# An antibody Fv against a Tenacibaculum UbiC domain protein

The surface this antibody covers is mostly loop, bordered by strands and a helix, and mixes hydrophobic side chains with charges of both signs. It belongs to a UbiC transcription regulator-associated domain-containing protein from Tenacibaculum.

Target: MKRQEIVEQPLFSKKCGHACLSMITGEDIIVIARKLQNYNELSLEKEIMWYLKDKGYNVKMVTKFEMSSDEIPNNSIVRIEDINENGHFVLKQNDVFKDPNIGIVKSYISRKRFTHYLELEL

Starting Fv: VH: QVQLVQSGAEVKKPGSSVKVSCKASGYTFTYSIINWVRQAPGQGLEWIGQIKPLSLRTNYNAKFQGRVTITVDKSTTTAYMELSSLRSEDTAVYFCAGSGNAFSDSAFAYWGQGTTVTVSS VL: DIQMTQSPSSLSASVGDRVTITCKASQDILDDLAWYQQKPGKAPKFLIYYADNRAWGVPDRFSGSGSGTDFTLTISSLQPEDFATYFCQQLFRKPLTFGQGTKLEIK

Nothing here is measured: the structures are predicted, and each mutation's effect is inferred from how the modelled interface is rated. Numbering runs sequentially along each chain, not by an antibody scheme. Antibody residues are marked heavy-chain or light-chain; unmarked residues are the target's. Each step mutates the parent, the best design so far.

## Step 1

Heavy-chain p.Phe103Asp replaces a ring lying against Ile80, Asp82, His88 and Lys112. Light-chain p.Leu30Asp and p.Asp32Ile alter packing on Ile30 and Tyr39 and a salt bridge to Lys15, respectively. The variant is predicted to bind far worse, with no reliable pose. Putting charges into packed sites while removing an ion pair is plausibly costly.

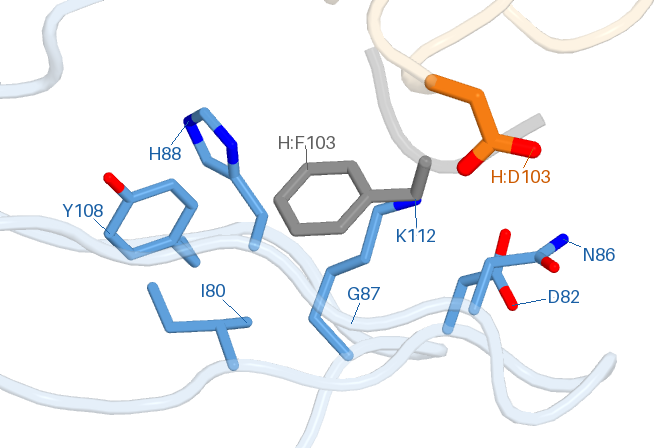
Heavy-chain p.Phe103Asp overlaid on the parent's pose near Ile80, Asp82 and His88, with the old side chain gray, the new orange and target residues blue. These views use one predicted model apiece and draw its polar contacts as dashes; some don't hold up in repeat predictions, and the text doesn't count them.

## Step 2

Heavy-chain p.Tyr31Glu removes packing on Ile102 and Lys112 and a hydrogen bond to the Ile109 backbone; heavy-chain p.Phe108Glu changes a residue without steady contact. The modelled interface improves greatly, making this the parent. Heavy-chain Glu31 forms a salt bridge with Lys112, while heavy-chain Glu108 only grazes Phe12. Charge pairing is a likely contributor, though neither mutation is isolated.

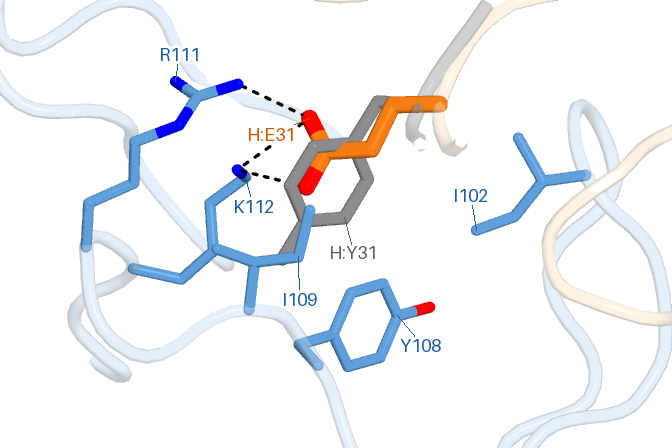
Heavy-chain p.Tyr31Glu beside Ile102, Ile109 and Lys112.

## Step 3

Heavy-chain p.Glu31Tyr and p.Glu108Phe undo those changes, and heavy-chain p.Ser99Ala alters a contact with Phe12. The combination is computed to be strongly unfavorable. Both restored rings pack against the target, but the Lys112 bridge and CDR-H3 backbone hydrogen bonds to Lys14 disappear, suggesting that these outweigh the extra packing.

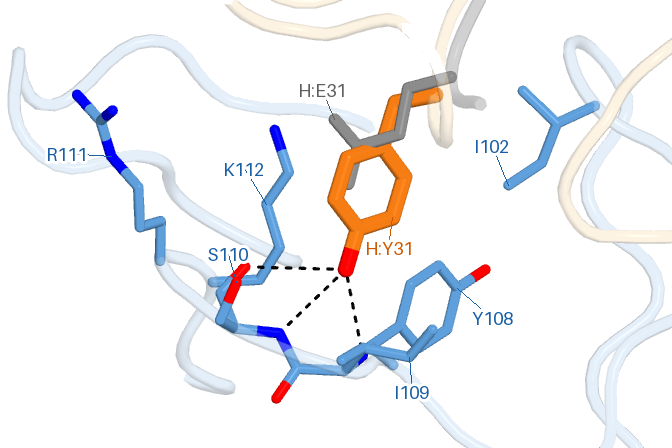
Heavy-chain p.Glu31Tyr beside Ile102, Tyr108 and Lys112.

## Step 4

Heavy-chain p.Ser99Met enlarges that Phe12 contact, light-chain p.Phe92Trp replaces a ring skimming Pro10 and Ile30, and light-chain p.Lys94His removes a salt bridge to Glu8. The modelled interface deteriorates sharply. Methionine and tryptophan gain packing, but histidine scarcely reaches Glu8. CDR-H3 also loses its Lys14 bonds, perhaps displaced by the added bulk.

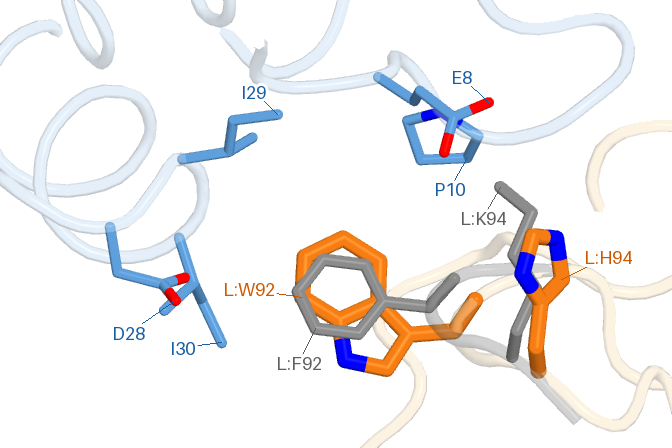
Light-chain p.Phe92Trp and p.Lys94His near Glu8, Pro10 and Ile30.

## Step 5

Heavy-chain p.Ser55Met removes a hydrogen bond to the Ile102 backbone, heavy-chain p.Phe103Val shrinks the ring between Ile80 and His88, and light-chain p.Lys94Asn gives up the Glu8 bridge. Together they are expected to hurt badly. No dependable pose emerges, so the cost cannot be apportioned.

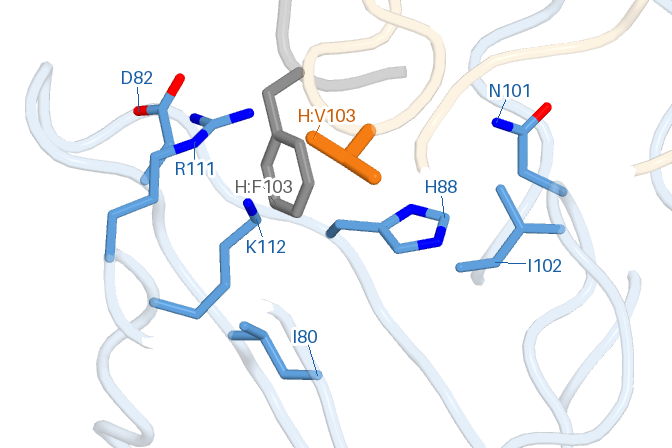
Heavy-chain p.Phe103Val overlaid on the parent's pose near Ile80, His88 and Lys112.

## Step 6

Heavy-chain p.Glu31Lys reverses the charge paired with Lys112, and light-chain p.Asp32Asn neutralizes a partner of Lys15. Predicted binding is much worse. The new lysine sits close to Lys112, probably repelling it, and the asparagine offers Lys15 a hydrogen bond in place of an ion pair.

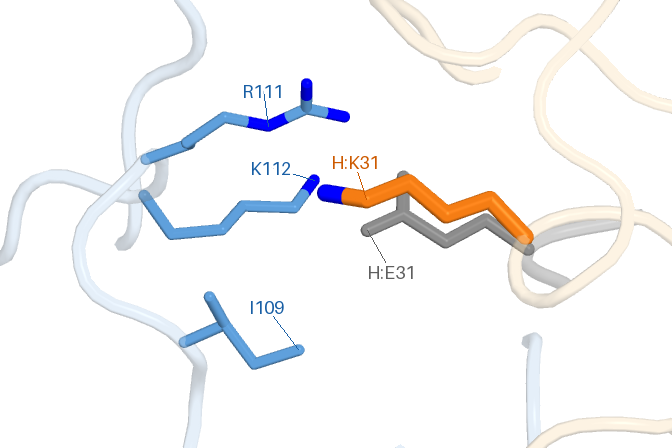
Heavy-chain p.Glu31Lys near Arg111 and Lys112.

## Step 7

Heavy-chain p.Ser99Gly trims a Phe12 contact. Light-chain p.Leu30Ile reshapes packing on Lys15, Ile30, Ala33 and Tyr39, and light-chain p.Tyr50Trp replaces a ring hydrogen-bonded to the Phe12 and Lys14 backbones. This is computed to be favorable and becomes the parent. Isoleucine keeps most of the packing, tryptophan keeps the Phe12 bond, and the heavy-chain Gly100 backbone now bonds to Asn101. The neighboring glycine may let CDR-H3 settle differently.

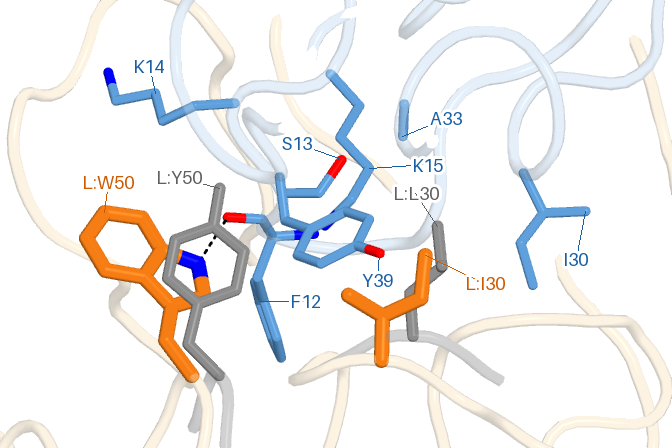
Light-chain p.Leu30Ile and p.Tyr50Trp against Phe12, Lys14, Lys15 and Ile30.

## Step 8

Heavy-chain p.Arg57Tyr removes a Glu8 salt bridge, heavy-chain p.Asn101Gln lengthens a residue brushing target Asn101, and heavy-chain p.Ser104Gly changes one whose backbone bonds to Lys14. The variant is predicted to bind worse. The Lys14 bond survives, but tyrosine only grazes Ile6 and Glu8. Heavy-chain Phe103 loses its backbone bond to Asn86, possibly reflecting a looser loop.

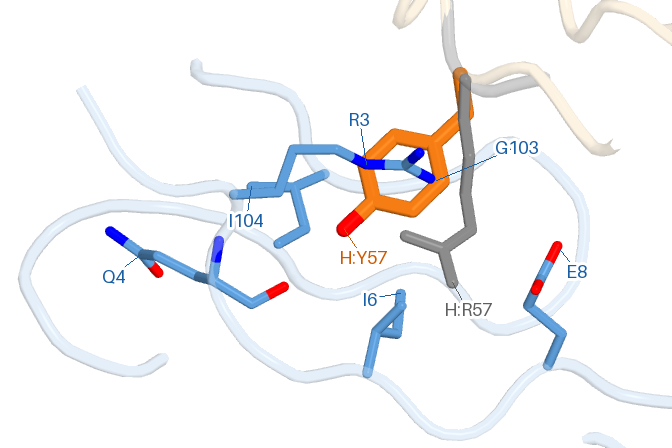
Heavy-chain p.Arg57Tyr near Arg3, Ile6 and Glu8.

## Step 9

Heavy-chain p.Arg57Tyr again removes that bridge, while light-chain p.Ile30Leu and p.Trp50Tyr restore the original residues against Tyr39 and Lys14. The modelled interface is essentially unchanged, and the parent stays. Heavy-chain Tyr57 packs on Arg3, Ile6, Gly103 and Ile104, perhaps offsetting the lost charge. Both light-chain positions appear to accept either residue.

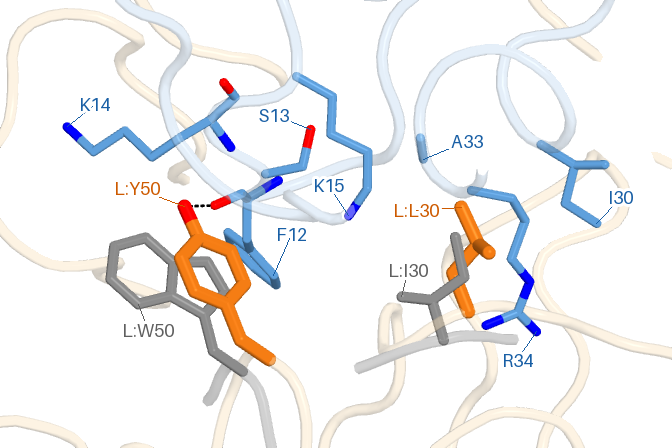
Light-chain p.Trp50Tyr and p.Ile30Leu against Phe12, Lys14, Lys15 and Ile30.

## Step 10

Heavy-chain p.Ala109Glu extends a residue at the edge of Phe12, and light-chain p.Asp31Glu lengthens a salt-bridge partner of Lys15. The pair is computed to be neutral and is not kept. Heavy-chain Glu109 packs on Phe12 and the bridge persists, so Lys15 seems to accommodate either acid.

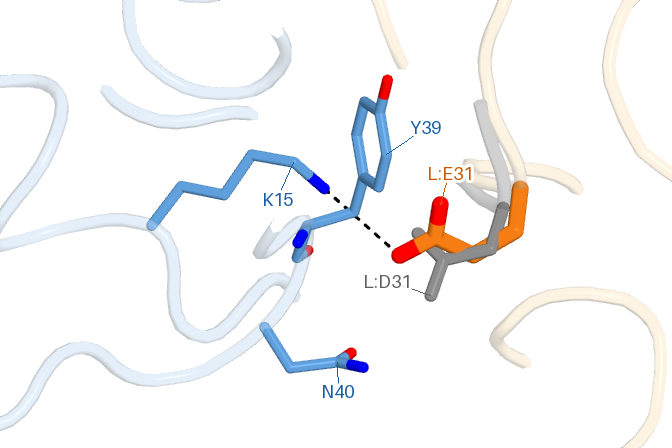
Light-chain p.Asp31Glu beside Lys15 and Tyr39.

## Step 11

Heavy-chain p.Ser104Thr adds branching where the backbone meets Lys14. Light-chain p.Asp31Tyr removes a Lys15 bridge, and light-chain p.Leu91Arg replaces a residue packed on Leu11 and Phe12. Predicted binding is far worse, and the pose becomes uncertain. Arginine probably suits that hydrophobic pair poorly, though the other mutations may contribute.

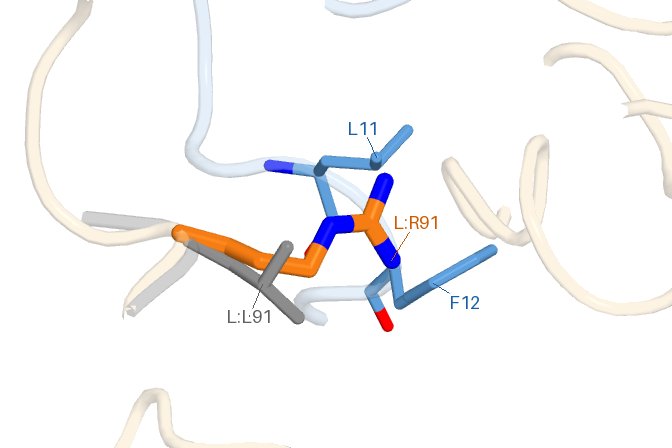
Light-chain p.Leu91Arg overlaid on the parent's pose at Leu11 and Phe12.

## Step 12

Heavy-chain p.Gly100Arg adds a long side chain where the backbone bonds to Asn101; light-chain p.Phe92Trp enlarges the ring on Ile30. These are expected to hurt severely. Without a trustworthy pose, crowding is only a guess.

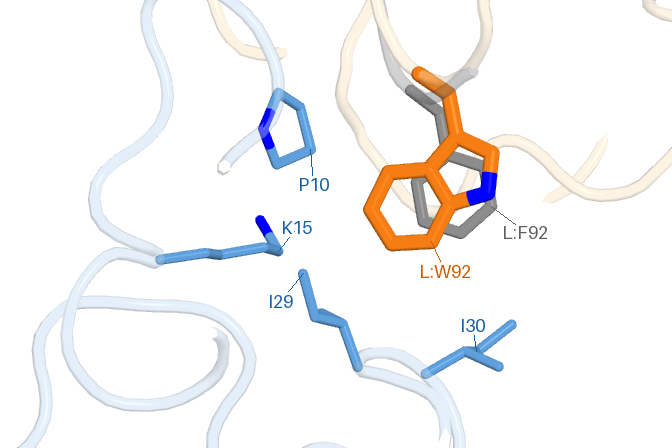
Light-chain p.Phe92Trp near Pro10, Lys15 and Ile30.

## Step 13

Heavy-chain p.Gly100Ala and light-chain p.Phe92Ile revisit those Asn101 and Ile30 contacts, alongside heavy-chain p.Arg57Tyr at the Glu8 bridge. The modelled interface improves, and all three pass into the new parent. Alanine keeps the backbone bond while packing on Leu11 and Phe12, isoleucine touches Pro10 and Ile30, and tyrosine lies against Arg3 and Glu8. Compact hydrophobic groups may fit well here; the tyrosine has now accompanied worse, unchanged and better predictions.

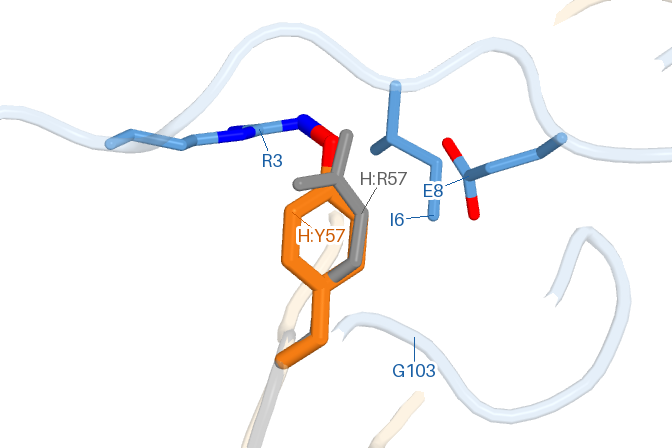
Heavy-chain p.Arg57Tyr among Arg3, Ile6 and Glu8.

## Step 14

Heavy-chain p.Ser32Val and p.Gln50Ser change residues lightly touching Ile102 and the Glu8–Leu11 stretch, respectively; heavy-chain p.Tyr57Lys replaces the ring on Arg3 and Glu8. The result is computed to be highly unfavorable. Lysine bridges to Glu8, but valine and serine make no steady contact, and packing on Asn101, Ile109 and Phe12 is lost elsewhere. The original residues may support the surrounding loops.

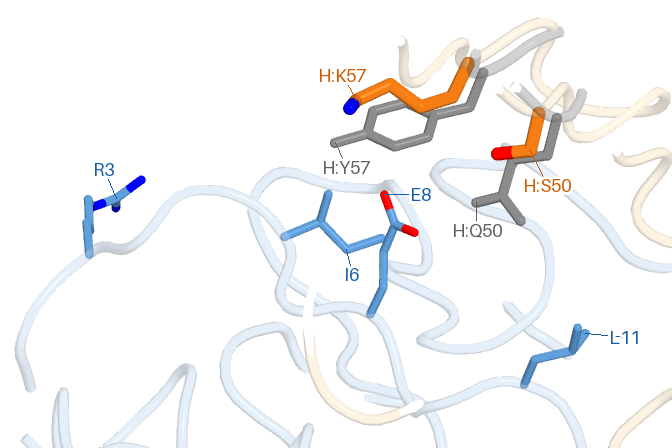
Heavy-chain p.Tyr57Lys and p.Gln50Ser near Arg3, Glu8 and Leu11.

## Step 15

Heavy-chain p.Glu31Tyr removes a hydrogen bond to Ser110 and the Lys112 bridge, while heavy-chain p.Asn101Gln alters a faint contact with target Asn101. The variant is predicted to bind worse. Tyrosine packs on Ile102, Tyr108 and Lys112, and glutamine reaches Phe12, but heavy-chain Ala100 loses its hold on Phe12 and Asn101. Again, aromatic packing seems a poor exchange for the ion pair.

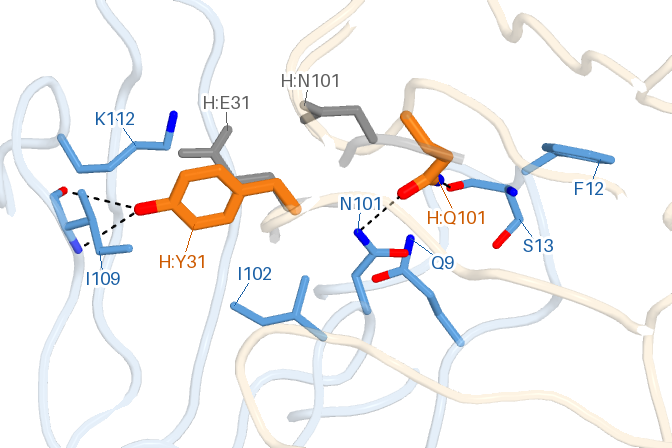
Heavy-chain p.Glu31Tyr and p.Asn101Gln near Phe12, Ile102 and Lys112.

## Step 16

Heavy-chain p.Glu108Pro changes a marginal Phe12 contact. Light-chain p.Leu91Pro and p.Leu96Glu replace leucines packed on Leu11, the former also touching Phe12 and pairing with the Leu11 backbone. The modelled interface deteriorates markedly. Light-chain Pro91, lacking an amide hydrogen, loses the backbone bond as well as Phe12, and light-chain Glu96 hardly meets Leu11. Both probably weaken this hydrophobic site.

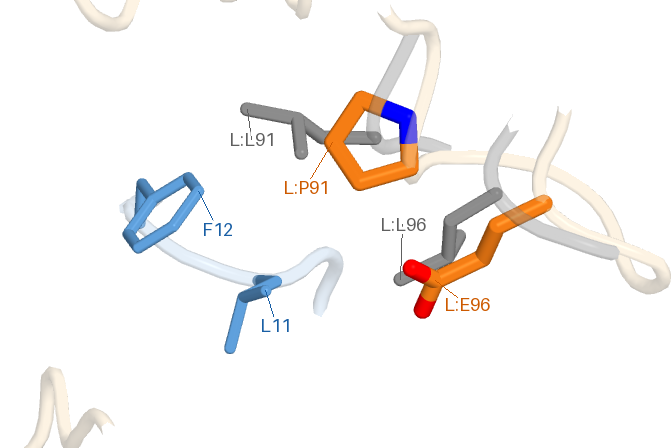
Light-chain p.Leu91Pro and p.Leu96Glu at Leu11 and Phe12.

## What the target wants

The best design comes from step 13 and is predicted to bind far better than the start, with a confidently modelled interface. It carries heavy-chain p.Tyr31Glu, p.Arg57Tyr, p.Ser99Gly, p.Gly100Ala and p.Phe108Glu, and light-chain p.Leu30Ile, p.Tyr50Trp and p.Phe92Ile.

Final Fv: VH: QVQLVQSGAEVKKPGSSVKVSCKASGYTFTESIINWVRQAPGQGLEWIGQIKPLSLYTNYNAKFQGRVTITVDKSTTTAYMELSSLRSEDTAVYFCAGGANAFSDSAEAYWGQGTTVTVSS VL: DIQMTQSPSSLSASVGDRVTITCKASQDIIDDLAWYQQKPGKAPKFLIYWADNRAWGVPDRFSGSGSGTDFTLTISSLQPEDFATYFCQQLIRKPLTFGQGTKLEIK

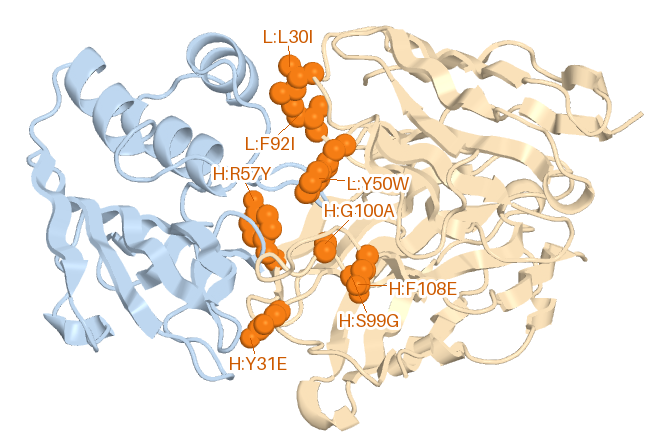
The final complex, with the target pale blue, the Fv pale orange and side chains differing from the start as orange spheres.

The predictions favor hydrophobic packing around Leu11 and Phe12, supplied by light-chain Leu91 and Leu96 and heavy-chain Ala100, with an aromatic residue at light-chain 50. They also favor heavy-chain Phe103 against Ile80 and His88, and aliphatic residues at light-chain 30 and 92 against target Ile30.

Around these sites, the favored charges are complementary: heavy-chain Glu31 for Lys112, acids at light-chain 31 and 32 for Lys15, and light-chain Lys94 for Glu8. The Glu8 bridge from heavy-chain 57 appears dispensable.

Since the mutations always come in groups, each preference is an inference. The predictions argue against bulk at heavy-chain 99 and 100, tryptophan at light-chain 92, positive charge facing Lys112, and charge or proline in place of the leucines that hold Leu11.